Designing a nanobody against a Rhodococcus TetR family regulator

The target is a TetR family transcriptional regulator C-terminal domain-containing protein from an unclassified Rhodococcus.

Target sequence: MAVFEARRYFEFAAGVFRALIEEGQRSGEIAPDRDPAAMGSLLLNTMMGMQLLARVEEGPDRLHRVIDAAIDSL

Starting nanobody, numbered sequentially along the chain: QVQLVESGGGLVQAGGSLRLACIASGRTVFLYDMAWFRQAPGKEREFVAAIAVIDGSTYYGESVKGRFTISRDNAKNTVYLQMNRLKPEDTAVYFCAATPPLFYINTRPNWYRFWGQGTQVTVSS

Backbone model:
Amino acid sequence: MAVFEARRYFEFAAGVFRALIEEGQRSGEIAPDRDPAAMGSLLLNTMMGMQLLARVEEGPDRLHRVIDAAIDSL
Amino acid sequence: QVQLVESGGGLVQAGGSLRLACIASGRTVFLYDMAWFRQAPGKEREFVAAIAVIDGSTYYGESVKGRFTISRDNAKNTVYLQMNRLKPEDTAVYFCAATPPLFYINTRPNWYRFWGQGTQVTVSS
């Protein structure tokens, strides 16, 4: 995979997560003092790590704990 | 946290149609990928369909592609499964599932954090 195309995909995905955080702030579900760009990038990085983790985990428990932690950070 | 409640199941003749709904409630449900799985007696849970929050892309299991359509109404936090040309083989309990978004939809049940209790679909010959 070419580095330029991977970078563009990651920037697209981070932008989508940022926009979702901003929508949550407009609806009042996410605190307005959160940095949407930083939170979006954090979610992206977390989900990427989960894909690697899932390849070595035999059951869902660790994946679900990571998911719970990510949700709680919002 | 997140609650998923399915509705719309029932008995239908082969060749008929049904529309399932899954209402999501809880904090940050607008962030989640949503999927349908099904489980027939004595079988493993099978991926049916999913819709990605990132770009709205839809994905289907081979056995239902072309017959089922997943859609999402963000204003209602509701995901639908339109099931057309139903076959007896589609008889199962249908489960709604949700999880925070991934790069691409995962068809394995282990990836989904939240699950509904299921709704029965029975297709008679």

All structures and binding effects here are computed predictions, which only experiments could confirm.

1. The first mutant carries R113->Y in the nanobody's CDR3. In the starting design, our baseline, R113 lies against the target's helical residues H64 and I67 and forms a salt bridge with its D68. The edit is predicted to impair binding severely. The mutant cannot be placed reliably on the target, so its contacts are unknown. A likely cause is the loss of charge, since tyrosine cannot pair with an aspartate as arginine does.

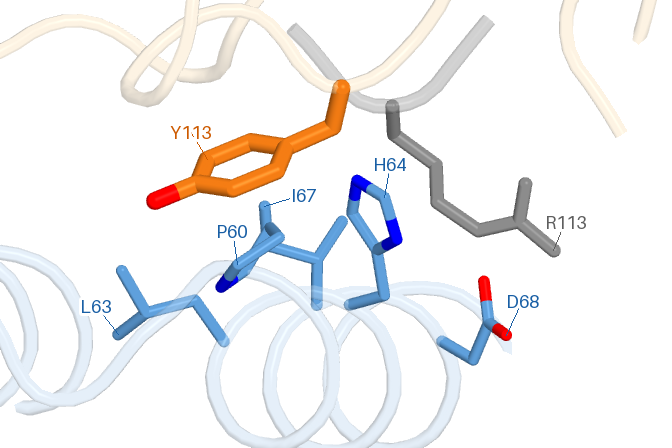
R113->Y with the old side chain in gray, the new one in orange, and target residues P60, L63, H64, I67 and D68 in blue. Throughout, dashed lines are the polar contacts of just the one model drawn; only those that persist from model to model count as bonds in the text.

2. F103->L + R113->Y combines the same edit with another in CDR3, where the ring of F103 touches target Y9, F10, M48 and Q51. This mutant ranks far lower than the baseline, and again no dependable complex emerges. Leucine may fill the ring's space poorly, but R113->Y is already very damaging in prediction, so we cannot judge F103->L separately.

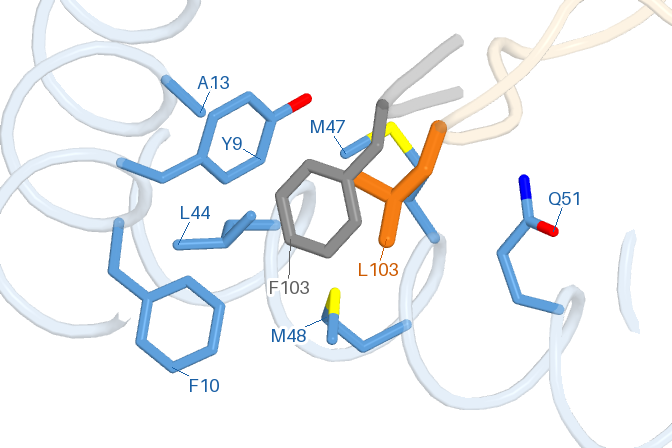
F103->L among target residues including Y9, F10, M48 and Q51.

3. Next comes Y32->Q + N110->M. In CDR1, Y32 rests on target I71; in CDR3, N110 touches target P60 and hydrogen-bonds through its backbone to H64. The pair is predicted to be tolerated, with no clear gain, and is not kept. Q32 only grazes I71, while M110 retains the backbone bond and spreads over target G59, P60 and L63. A loss at one site may offset a gain at the other, or both may matter little.

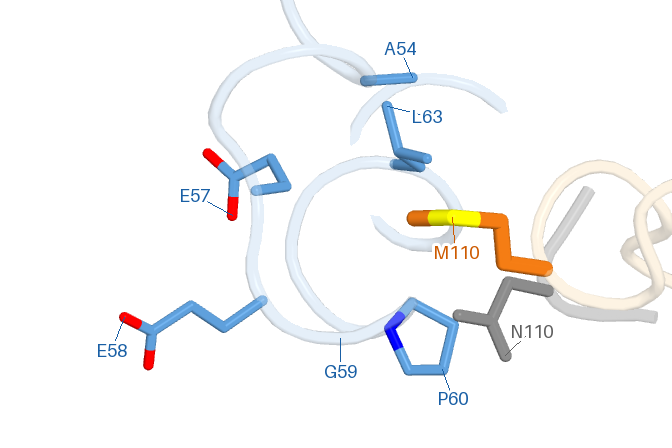
N110->M beside target residues A54, E57, E58, G59, P60 and L63.

4. I54->V + R113->V shortens a CDR2 side chain that touches target V16 and replaces the arginine paired with target D68. The mutant is predicted to bind much more weakly. Its placement is too uncertain to read contacts from. Losing the salt bridge is again a plausible cause, although the smaller residue at 54 may contribute.

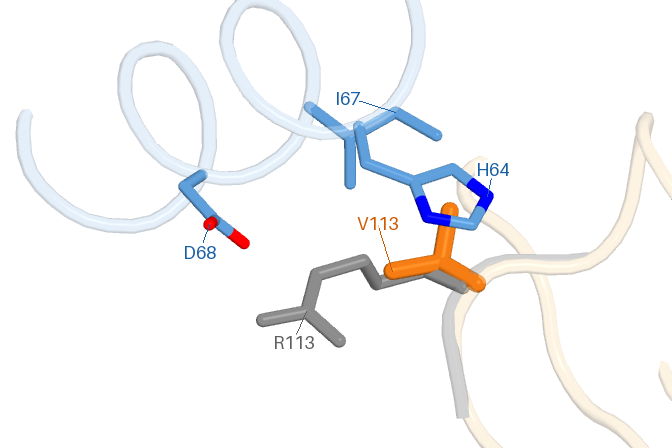
R113->V laid onto the baseline's pose, with target residues H64, I67 and D68.

5. R108->Y changes a CDR3 residue that only brushes target A54. The mutant ranks about level with the baseline, which stays in place. Y108 finds no lasting contact. Nearby, the backbones of binder F103 and Y104 gain hydrogen bonds to target Q51, while binder L102 leaves target M47. Unlike R113, this arginine has no charged partner on the target, which probably makes it easier to replace.

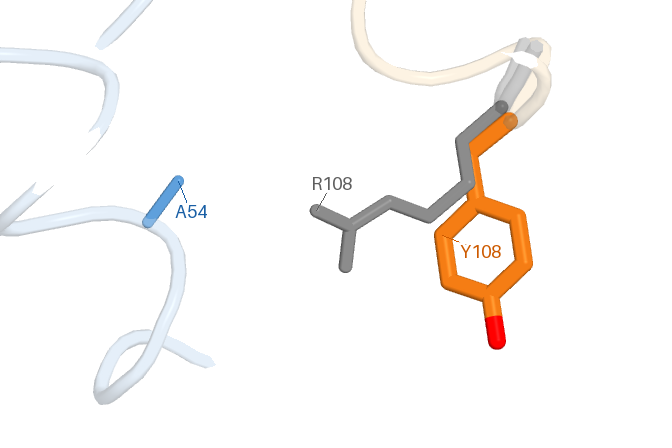
R108->Y with target residue A54.

6. Y112->W enlarges a CDR3 residue whose link to the target is a hydrogen bond from its own backbone to H64. Predicted binding is essentially unchanged, and the edit is not carried forward. W112 makes the same bond. A contact made by the main chain can survive a change of side chain, which probably explains the tolerance.

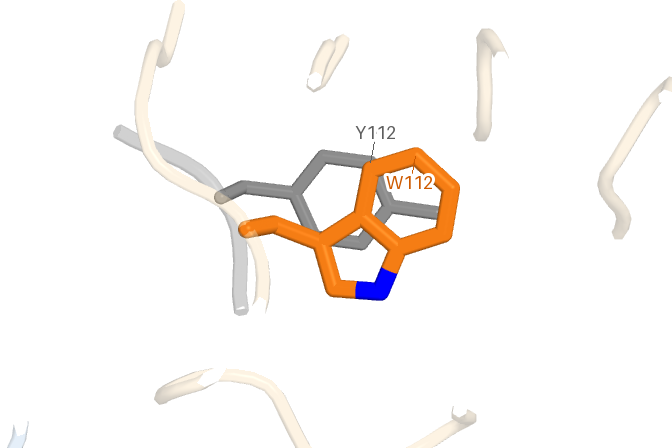
Y112->W, with no target residue near enough to be drawn.

7. F30->M + V53->A edits CDR1 and CDR2 together. F30 sits against target L20 and G24 in a helix and E29 and I30 in a loop, whereas V53 hardly reaches L20. The combination is predicted to impair binding, and it yields no trustworthy bound structure. Flexible methionine may be a poor substitute for the flat ring, but the effects of the two edits cannot be separated.

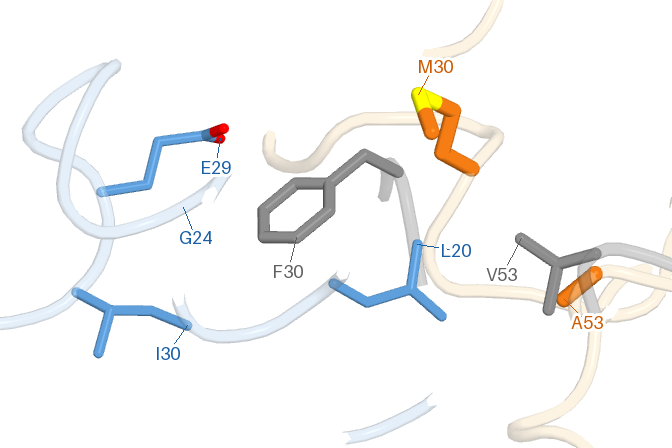
F30->M + V53->A laid onto the baseline's pose, with target residues L20, G24, E29 and I30.

8. T28->L replaces a small polar CDR1 residue that touches target L74. This mutant is predicted to bind much more tightly and becomes the baseline. L28 keeps L74, reaches target E29 and I30, and forms a hydrogen bond from its backbone to E29. Its neighbors adjust: binder R27 gains a bond to the backbone of target I71, binder F30 trades target E29 and I30 for E23, and binder Y32 leaves I71. The longer, nonpolar side chain probably suits the hydrophobic surface of I30 and L74 better than threonine does.

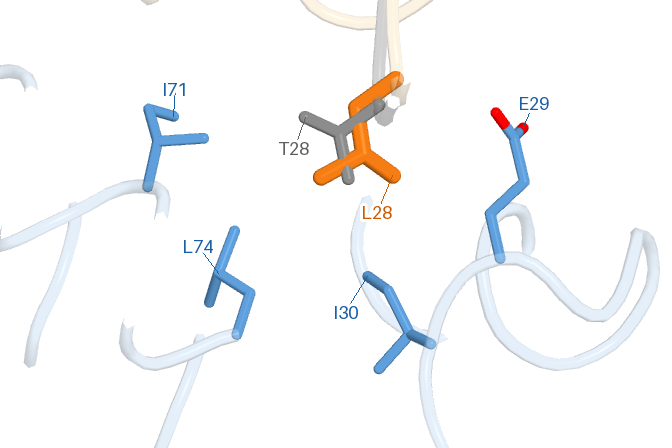
T28->L with target residues E29, I30, I71 and L74.

9. L28->P revisits that position, where leucine now contacts target E29, I30 and L74. The edit is predicted to be highly damaging, so L28 stays. No reliable complex is available to inspect. Proline has less reach, lacks a backbone NH and restricts the loop's shape, so it may disturb both the packing and the hydrogen bond to E29.

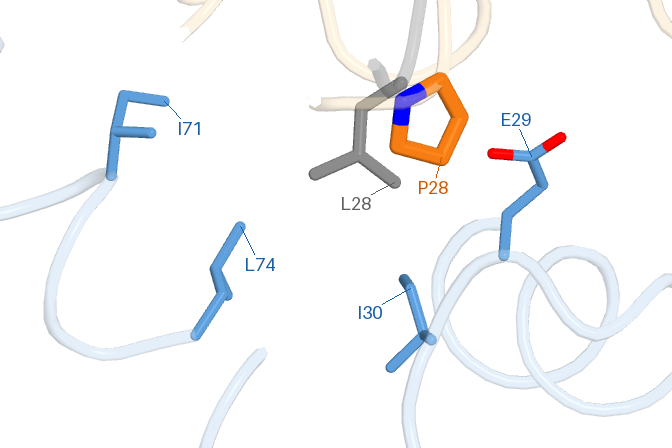
L28->P with target residues E29, I30, I71 and L74.

10. F30->Y adds a hydroxyl to the ring lying along target L20, E23 and G24. The edit is predicted to improve binding and joins L28 in the baseline. Y30 preserves the ring's packing and hydrogen-bonds to the target backbone at L20 and G24, although binder L28 slips off target L74. The likely benefit is a polar attachment gained without giving up the aromatic surface.

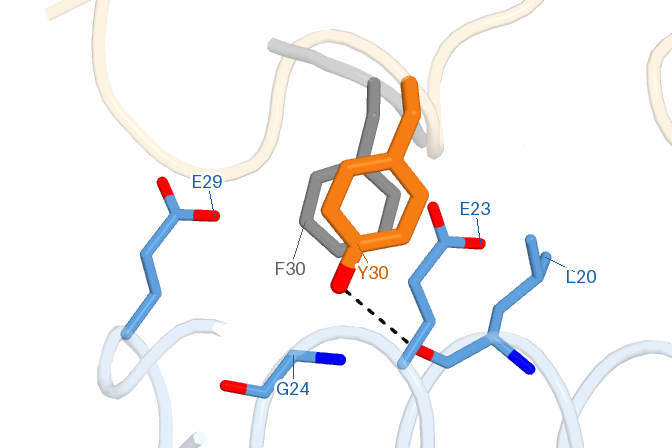
F30->Y against target residues L20, E23, G24 and E29.

11. P100->V alters a CDR3 proline nestled against target M47, I67 and I71. The mutant ranks lower, and proline is retained. Valine touches the same residues, but farther along the loop target Q51 loses its contact with binder L102 and its hydrogen bonds to the backbones of F103 and Y104. This suggests that proline's rigidity holds CDR3 in a shape that serves its neighbors.

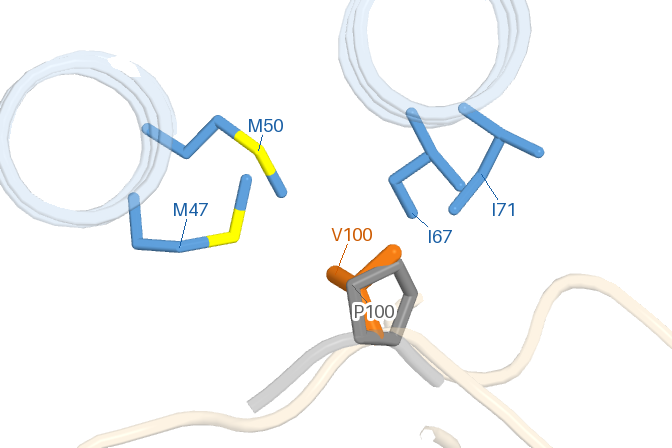
P100->V with target residues M47, M50, I67 and I71.

12. R27->T replaces a CDR1 arginine that hydrogen-bonds to the target backbone at E29, I71 and L74. Much weaker binding is predicted, and the baseline stands. T27 makes only a glancing contact with E29, and binder Y30 loses its bond to target L20. Threonine is probably too short to bridge these separate stretches of the target, as arginine can with its long chain and hydrogen-bond-donating tip.

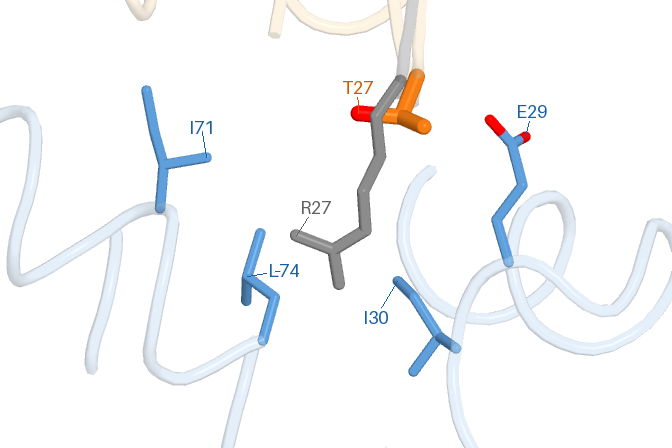
R27->T near target residues E29, I30, I71 and L74.

13. Y104->F + Y112->V changes two CDR3 tyrosines. Y104 lies against target Q51 and hydrogen-bonds to it through both backbone and side chain, while Y112 bonds to target H64 through its backbone. Together the edits are predicted to be advantageous, and both enter the baseline. F104 gives up the side-chain bond but keeps the rest, and V112 still bonds to H64. In CDR1, L28 gains contact with target I71 and L74. Binder Y30 now hydrogen-bonds to target E29, losing its bonds to L20 and G24 and its contact with E23. The local contacts do not explain the gain, and neither edit can be credited alone.

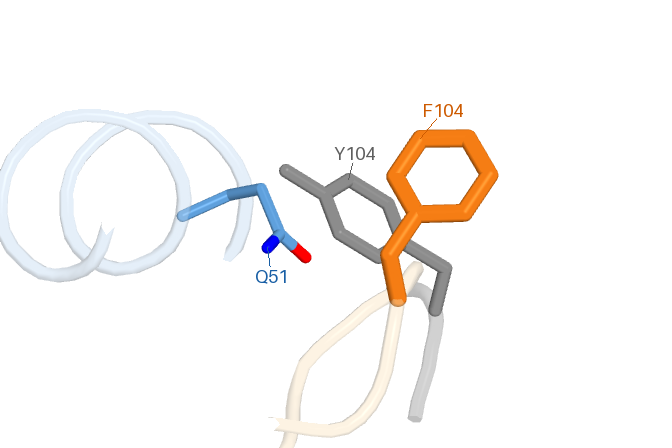
Y104->F beside target residue Q51.

14. Now consider I54->T + R113->E. In the current baseline, I54 covers a hydrophobic patch of target F12, A13, V16, F17 and M47, and R113 still touches target H64 and pairs with D68. This mutant ranks far lower and is dropped. T54 retains only F17, and E113, while still touching H64, brings a negative charge close to D68. Lost hydrophobic packing and charge repulsion probably both contribute, in unknown shares.

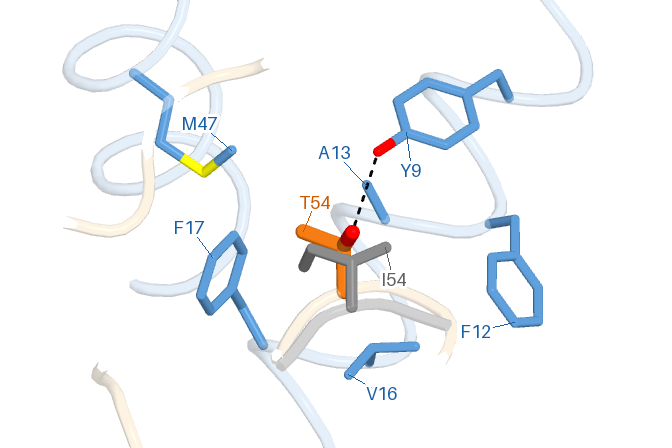
I54->T among target residues Y9, F12, A13, V16, F17 and M47.

15. L31->I + N106->M changes a CDR1 leucine touching target L20 and I71 and a CDR3 asparagine that skims target A54. The pair is predicted to impair binding and is not adopted. I31 keeps leucine's partners, and M106 makes no consistent contact. Elsewhere, binder Y32 loses target I67 and I71, and target M47 exchanges binder I54 for L102. Isoleucine branches closer to the backbone and may displace the neighboring Y32, though an effect of M106 cannot be excluded.

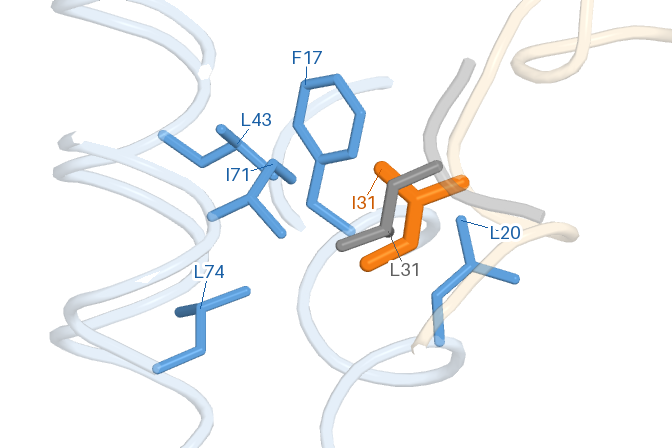
L31->I with target residues F17, L20, L43, I71 and L74.

16. L102->P puts proline where a CDR3 leucine rests against target M50 and Q51. The mutant is predicted to bind far more weakly, leaving the baseline unchanged. P102 scarcely reaches target M47 and Q51. In CDR1, L28 and Y32 lose target I71, and Y32 also loses I67. Proline probably removes useful packing and reshapes the loop enough to shift the nanobody on the target.

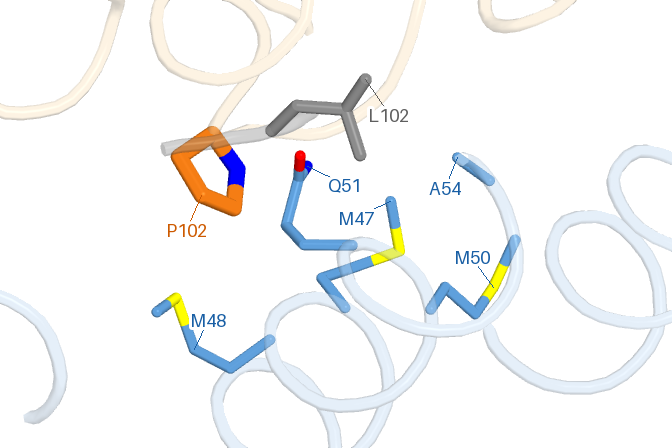
L102->P with target residues M47, M48, M50, Q51 and A54.

The best design overall carries T28->L + F30->Y + Y104->F + Y112->V. It ranks far higher than the starting nanobody, and its interface is predicted with confidence.

Final sequence: QVQLVESGGGLVQAGGSLRLACIASGRLVYLYDMAWFRQAPGKEREFVAAIAVIDGSTYYGESVKGRFTISRDNAKNTVYLQMNRLKPEDTAVYFCAATPPLFFINTRPNWVRFWGQGTQVTVSS

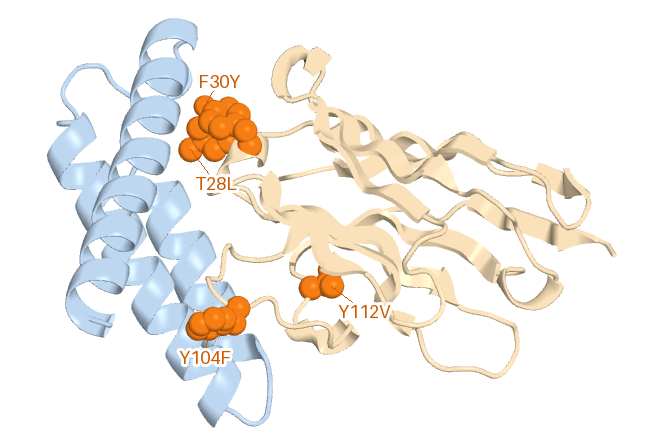
The whole final complex, with the target in pale blue, the binder in pale orange and the side chains that differ from the start as orange spheres.

Against this target, the predictions favor a broad hydrophobic interface supported by well-placed arginines. Binder R27 reaches the target backbone at E29, I71 and L74, and binder R113 supplies a positive charge opposite target D68. In CDR1, the predictions prefer leucine at 28, against target I30, I71 and L74, and tyrosine at 30, where a ring can both cover target L20 and offer a hydrogen bond.

Across the target's helices, the favored design keeps nonpolar or aromatic side chains at binder L31, Y32, I54, P100, P101, L102, F103, F104 and W111. Single edits support proline at 100 and leucine at 102, while the case for the others rests on modelled contacts or paired edits. Binder positions 108 and 112, whose side chains do little at the interface, appear more permissive.

The predictions argue against removing R27 or R113, placing a negative charge beside target D68, introducing proline at binder position 28 or 102, and exchanging the proline at 100 for valine.